# A helical minibinder against a DUF982 domain protein

Target, a DUF982 domain-containing protein from Hyphomicrobiales: MSDWHFATPVRLTFGPSQQRMITNAWEAVEVLLRDWPGRRDHRYKLALVACQDALEGFRSGRIARKALVRAARMAGFGVSSR

Starting binder, 75 residues: SSEEADRAFDERYEEAVDAFDEYREALEELAKEGGEGSEELREKIRMFKEEFMKILKPLVEVVRAELEEEEEEER

The predicted pose of the binder on its target:
């Protein structure tokens, strides 16, 4: 297992029937690039970079997870760890 | 942190989405082959992944320090 896995999953809720379970930085990049329904603001850009850093081993998955959570919260999405 | 940086990000972002779409299509094809895939398909996936990472890497340099600063402030 690579270091870019999240110690705990992130469940993102984009709407009443739209959820994504994210368990690693790769899945995070996928949702940020293809399935992100919010604006691509400053927090979004930081999350994309942090997750890409984690895929290259420069950052831990914990930091990437935190950045994703902050972007989702700024966008007004639901965020849970289960 | 300037309008110039934001425009550079937007331009790189569009390139990254295009590269990621190619990579995603290759991954979907691999999944249809039961995850085994031909050597040609595996090489295509590797190539698209490398291209995607090269496109994003300049953006990492622009915003990395800011991410570290926000990490310290969050404490």
């Amino acid at each position: 297992m690579s270091d870019w896995h999240f110690a705990t999953p992130v469940r993102l809720t984009f709407g009443p029937s739209q959820q994504r379970m994210i368990t690693n930085a790769w899945e995070a990049v996928e949702v940020l690039l293809r399935d992100w329904p919010g604006r691509r603001d400053h927090r979004y850009k930081l999350a994309l970079v942090a997750c890409q850093d984690a895929l290259e081993g420069f950052r831990s998955g914990r930091i990437a997870r935190k950045a994703l959570v902050r972007a989702a919260r700024m966008a007004g999405f639901g965020v849970s760890s289960r | 942190s300037s309008e110039e940086a934001d425009r550079a990000f937007d331009e790189r972002y569009e390139e990254a989405v295009d590269a990621f779409d190619e990579y995603r299509e290759a991954l979907e094809e691999l999944a249809k082959e039961g995850g085994e895939g031909s050597e040609e398909l595996r090489e295509k996936i590797r190539m698209f992944k490398e291209e995607f990472m090269k496109i994003l890497k300049p953006l990492v340099e622009v915003v990395r320090a800011e991410l570290e600063e926000e990490e310290e402030e969050e404490r």

The site is mostly helical. Binder helix 1 lies along target Trp26, Glu30, Leu33 and Arg34 and reaches Arg40 and Lys45. Helix 2 runs from target Trp26 and Val29 past Gln52 and Val49 to His42. Nothing here is measured: both the structures and the effects on binding are computed predictions.

## The far end of helix 2 and the middle of helix 1

The first candidate, A16L/L67D/E70D, leaves predicted binding about level, and the starting sequence remains the working design. Binder Leu16 reaches target Leu33, which alanine did not, and Asp67 touches target Leu46 as leucine did. The shorter Asp70 loses the hydrogen bond to target His42, so a gain and a loss may cancel.

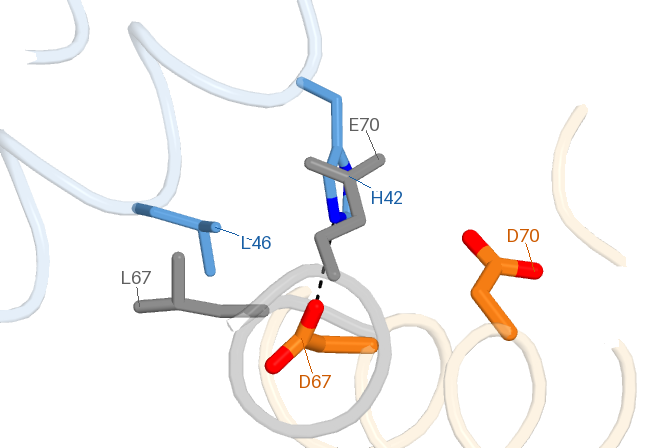
L67D and E70D near target His42 and Leu46, with the old binder laid onto the new pose; old side chains are gray, new ones orange and target residues blue. Dashes in these pictures mark polar contacts in a single prediction; the text goes by what most predictions agree on, which may be fewer bonds.

D21I/E68D/E71R is predicted to make little difference and is set aside. Isoleucine cannot keep binder Asp21's salt bridge to target Arg34, while the two glutamates had no steady contact to lose. The modelled pose is too uncertain to place the new side chains.

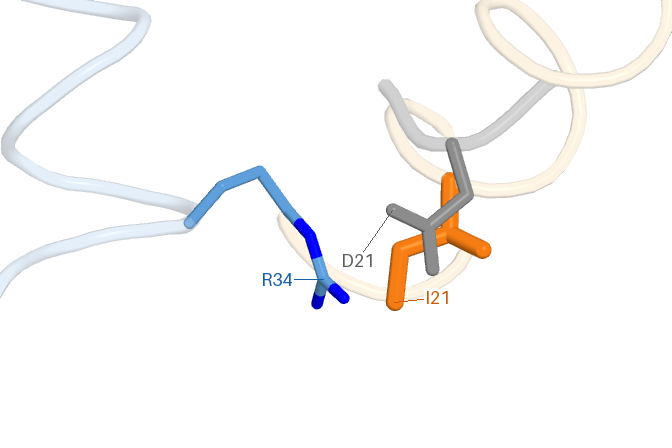
D21I beside target Arg34, with the variant laid onto the earlier design's pose.

V17I/L67V/E68Q/E74A also comes out even in the prediction and is not kept. Binder Ile17 rests against target Leu33 and Arg34, which valine only grazed, and Val67 still meets target Leu46. Binder positions 68 and 74 stay clear of the target. The extra packing brings no evident benefit.

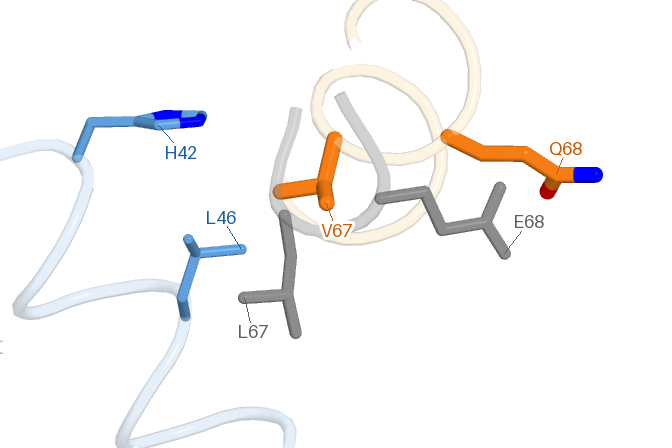
L67V and E68Q near target His42 and Leu46, with the old binder laid onto the new pose.

E74D alone is predicted to be harmless but no help, so the working design stands. Neither acid at this position near the binder's end holds a target contact, although binder Leu67 now touches target His42.

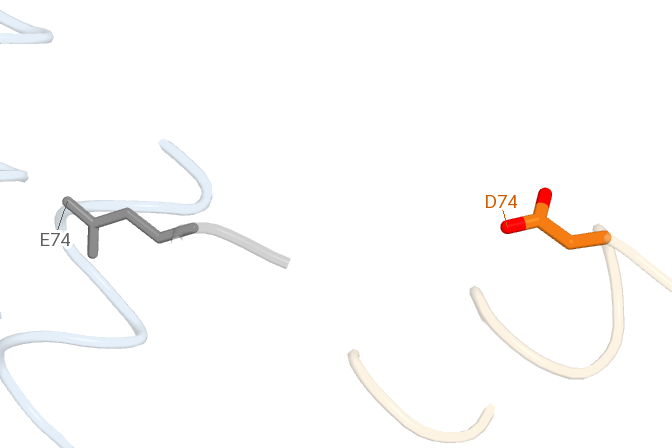
E74D, with the old binder laid onto the new pose and no target residue close enough to draw.

## The central face and its polar borders

F20M/V63I gives a large predicted gain and becomes the working design. Binder Met20 covers target Trp26, Glu30 and Arg34, as phenylalanine did. Binder Ile63 extends valine's contact with target Val49 to Lys45 and Leu48. Binder Ala16 and Val17 settle onto target Leu33, while binder Asp6 loses its salt bridge to target Lys45. A flexible methionine and a larger branched side chain may seat the helices more closely, but their contributions cannot be separated.

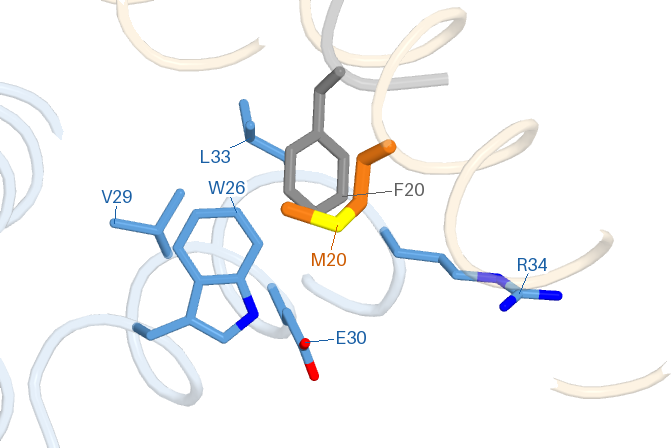
F20M among target Trp26, Val29, Glu30, Leu33 and Arg34.

R64Y is expected to hurt and is dropped. Binder Arg64 forms a salt bridge with target Asp53, whereas tyrosine offers a neutral hydrogen bond and packing on target Val49. Binder Leu56 also leaves target Leu48. The charge pair appears to be worth more than the added ring.

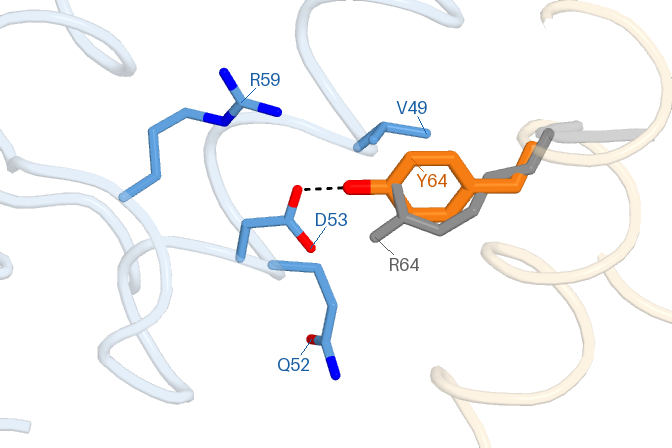
R64Y with target Val49, Gln52, Asp53 and Arg59.

With D21Q, predicted binding hardly moves, and the aspartate stays. Glutamine only brushes target Arg34, so the salt bridge from binder Asp21 seems dispensable, perhaps because water competes for such pairs.

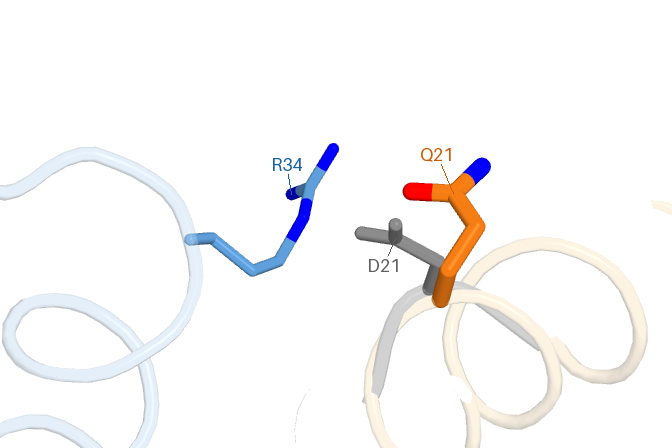
D21Q beside target Arg34.

F52Y/K57R comes out behind in the prediction and is discarded. Binder Tyr52 keeps phenylalanine's partners, target Trp26, Val29 and Leu33, but brings a hydroxyl to a largely nonpolar patch. Binder Arg57 turns lysine's marginal contact into a salt bridge with target Glu56. Meanwhile, binder Phe9, Ala16 and Leu56 each lose packing. The hydroxyl is a plausible cause, though it is not tested alone.

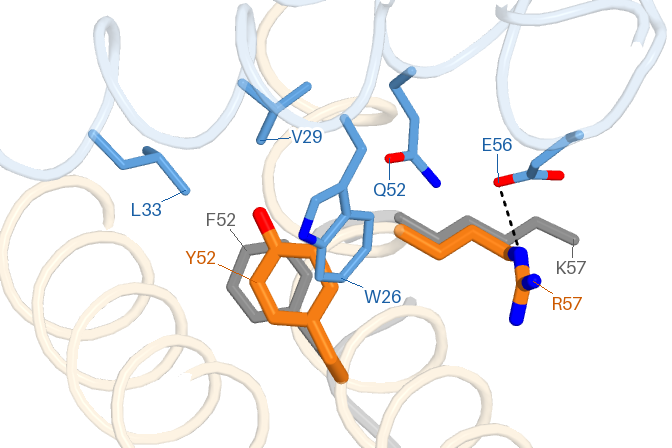
F52Y and K57R with target Trp26, Val29, Leu33, Gln52 and Glu56.

## Helix 1 along target Arg34 and Arg40

For D21L/E39P the result is a predicted loss, and neither replacement is kept. Binder Leu21 packs against target Arg34 in place of the salt bridge. Binder position 39 stays off the target, but proline there could disturb helix 2. A shift would fit binder Met20 leaving target Trp26 and binder Ala16 leaving target Leu33.

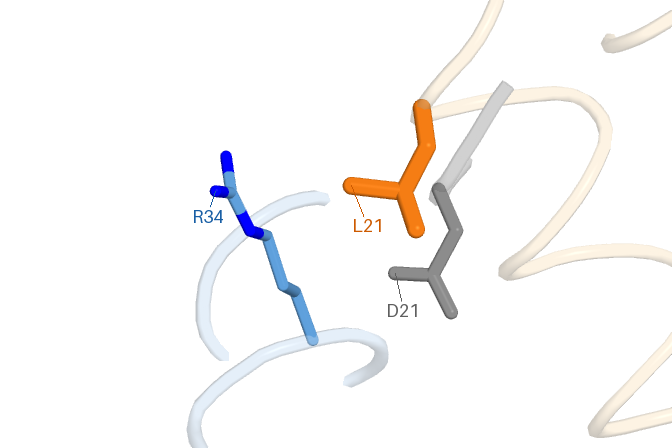
D21L against target Arg34.

A16R/D21T is predicted to be harmful, leaving the working design as it is. Binder Thr21 hydrogen-bonds to target Arg34 instead of pairing charges with it. Binder Arg16 gives up alanine's packing on target Leu33 and finds no steady partner. A long, charged side chain probably suits that nonpolar spot poorly.

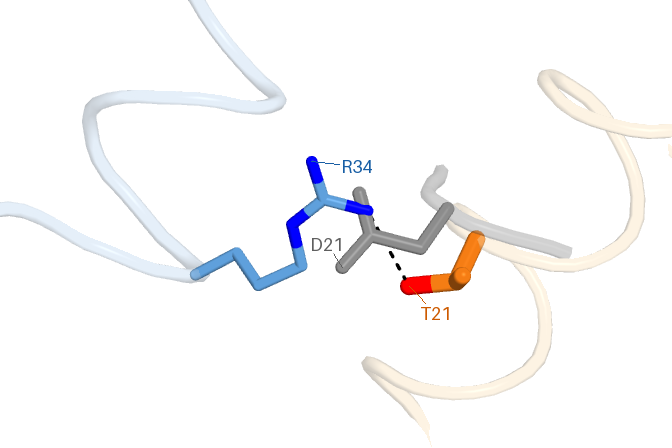
D21T beside target Arg34, with the old binder laid onto the new pose.

Y13H comes out ahead in the prediction and is carried forward. Binder Tyr13 lay against target Leu33 and Arg40. Histidine keeps the Arg40 contact and both packs on and hydrogen-bonds to target Tyr44. The smaller polar ring seems to fit better, even though helix 2 loses some contact with target Leu48 and His42.

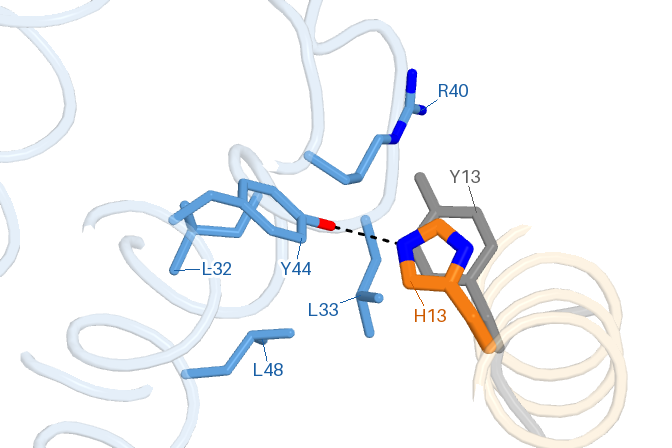
Y13H among target Leu32, Leu33, Arg40, Tyr44 and Leu48.

## Both helices, from target Trp26 to Lys45

Y23K/K49L/E70I brings a large predicted loss and is set aside. Binder Tyr23 rested on target Trp26, and lysine makes no steady contact there. Binder Leu49 keeps the Trp26 packing that lysine supplied, and binder Ile70 sits against target His42, which glutamate only grazed. Uncovering part of the tryptophan is a likely cost, though all three replacements remain suspects.

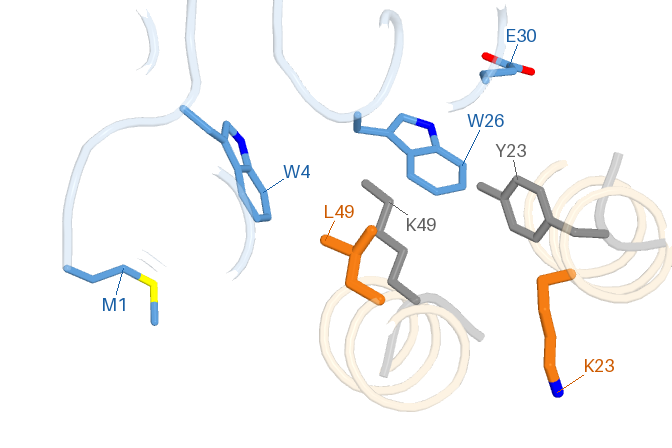
K49L and Y23K with target Met1, Trp4, Trp26 and Glu30.

F9L/R24V/K57E/I63L falls far behind in the prediction and is also dropped. Binder Leu9 loses phenylalanine's packing on target Arg40 and Lys45. Binder Val24 removes a positive charge near target Arg34, along with most of the packing there. Binder Glu57 puts a negative charge beside target Glu56, while Leu63 retains isoleucine's partners. Lost packing and charge repulsion probably add up.

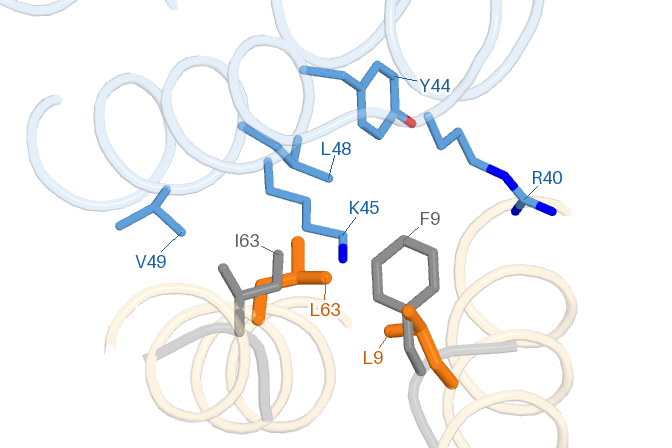
I63L and F9L with target Arg40, Tyr44, Lys45, Leu48 and Val49.

V17S/L56F/K57R is expected to help and becomes the working design. Binder Ser17 swaps valine's packing on target Leu33 for a hydrogen bond to its backbone. Binder Phe56 keeps leucine's contacts with target Val29 and Gln52 and also reaches Leu48. Binder Arg57 again pairs with target Glu56. Since K57R also appeared in a candidate that fell behind, that salt bridge alone does not ensure a predicted gain.

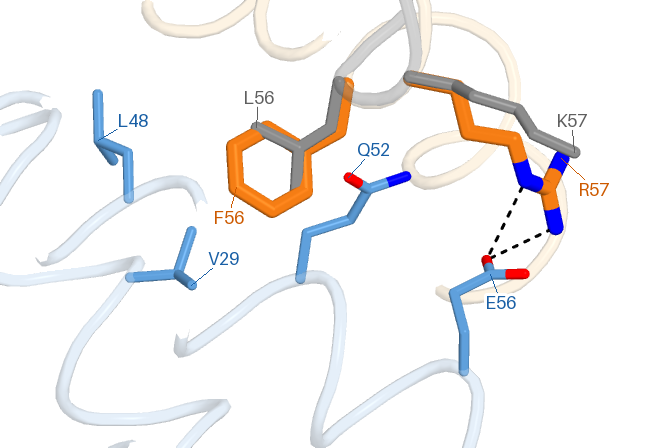
L56F and K57R with target Val29, Leu48, Gln52 and Glu56.

D21L/Y23L/E66Q/E73L yields a predicted gain, and all four replacements are carried forward. Binder Leu21 trades the salt bridge for packing on target Arg34, and binder Ser17 now hydrogen-bonds to that arginine. Binder Leu23 preserves tyrosine's contact with target Trp26. Binder Gln66 hydrogen-bonds to target Lys45 where glutamate made a salt bridge, and binder position 73 remains uninvolved. No single replacement can be credited, but the earlier loss with D21L/E39P now looks more likely to reflect the proline or the different surroundings.

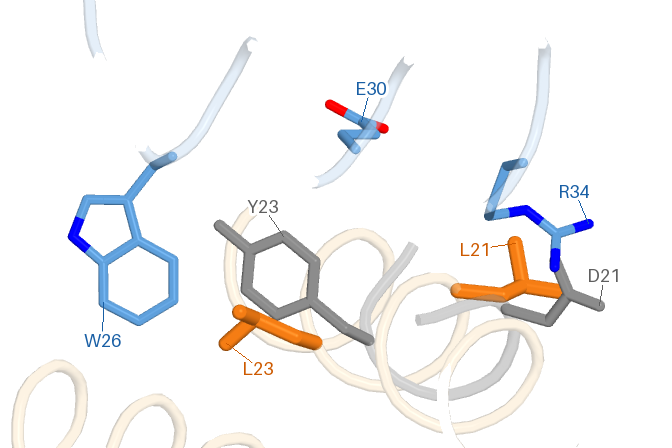
Y23L and D21L with target Trp26, Glu30 and Arg34.

H13E/S17Y/L21Q/V60Q is predicted to be very harmful and is not kept. Binder Glu13 gains a salt bridge with target Arg40 but forfeits histidine's hydrogen bond to target Tyr44. Binder Tyr17 lies on target Arg34 without serine's hydrogen bonds, and binder Gln21 loses leucine's contact with that arginine. Binder Gln60 hydrogen-bonds to target Asp53 but gives up valine's packing on target Val49. The new polar contacts apparently cannot make up for the close fit that is lost.

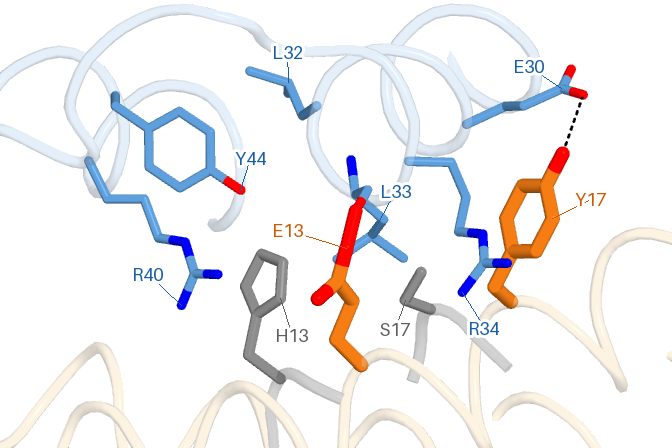
H13E and S17Y with target Glu30, Leu33, Arg34, Arg40 and Tyr44.

## The margins of the interface

D18A has no clear predicted effect, so the working design is unchanged. Aspartate and alanine at binder position 18 both only skim target Arg34, suggesting that this charge contributes little.

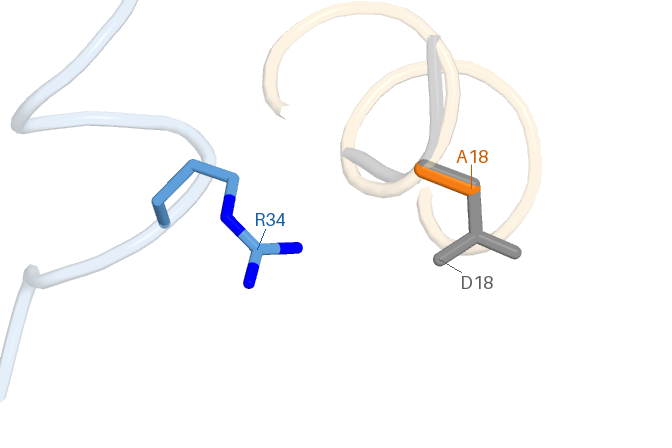
D18A near target Arg34.

D6E/I45V/E61K likewise comes out level in the prediction and is left aside. None of these binder positions holds a steady target contact before or after, which may explain why even a charge reversal is tolerated.

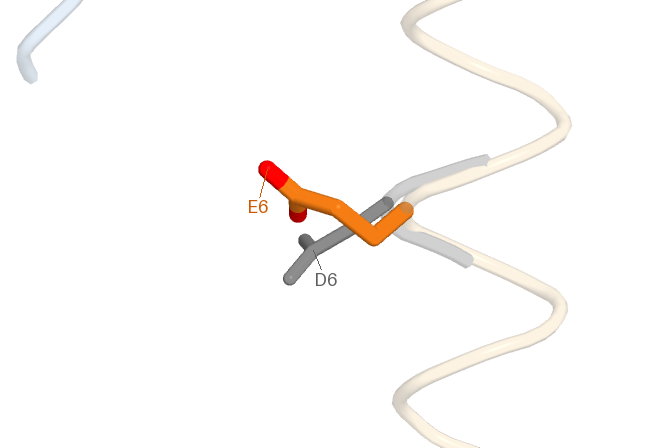
D6E, with no target residue close enough to draw.

## What the target wants

The best design combines F20M/V63I, Y13H, V17S/L56F/K57R and D21L/Y23L/E66Q/E73L. It comes out far ahead of the start in the prediction, with a confidently modelled interface.

Final binder: SSEEADRAFDERHEEASDAMLELREALEELAKEGGEGSEELREKIRMFKEEFMKIFRPLVEVIRAQLEEEEELER

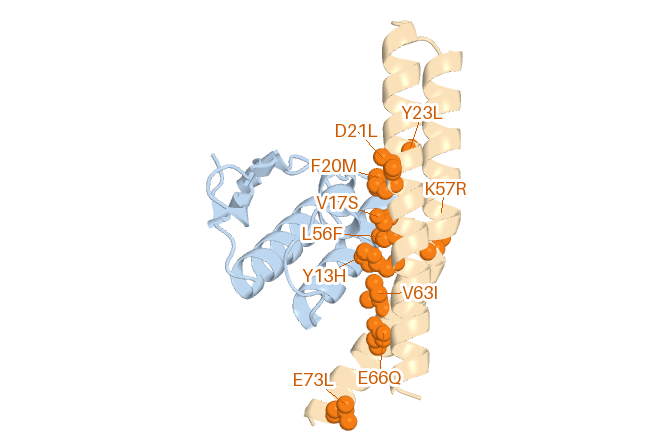
The whole final complex, with the target pale blue, the binder pale orange and side chains that differ from the start as orange spheres.

The predictions favor a nonpolar centre. Binder Met20, Leu23, Phe52 and Met53 gather around target Trp26 and Val29, and binder Ala16 meets target Leu33. Binder Phe56, Val60 and Ile63 continue the packing across target Leu48 and Val49.

Along helix 1, they favor an aromatic ring at position 9 against target Arg40, histidine at 13 to hydrogen-bond with target Tyr44, and a small hydroxyl side chain at 17 for target Leu33's backbone and Arg34. Binder position 21 needs no negative charge and can pack on that arginine instead. On helix 2, arginines at 57 and 64 complement target Glu56 and Asp53. Only Y13H and the preference for Arg64 over tyrosine are isolated; most other preferences are inferred from grouped replacements.

The predictions argue against charged or polar replacements at binder positions 16, 23, 52 and 60, an acid facing target Glu56, and proline in helix 2. Changes at outlying binder positions such as 18, 61 and 74 are expected to do little.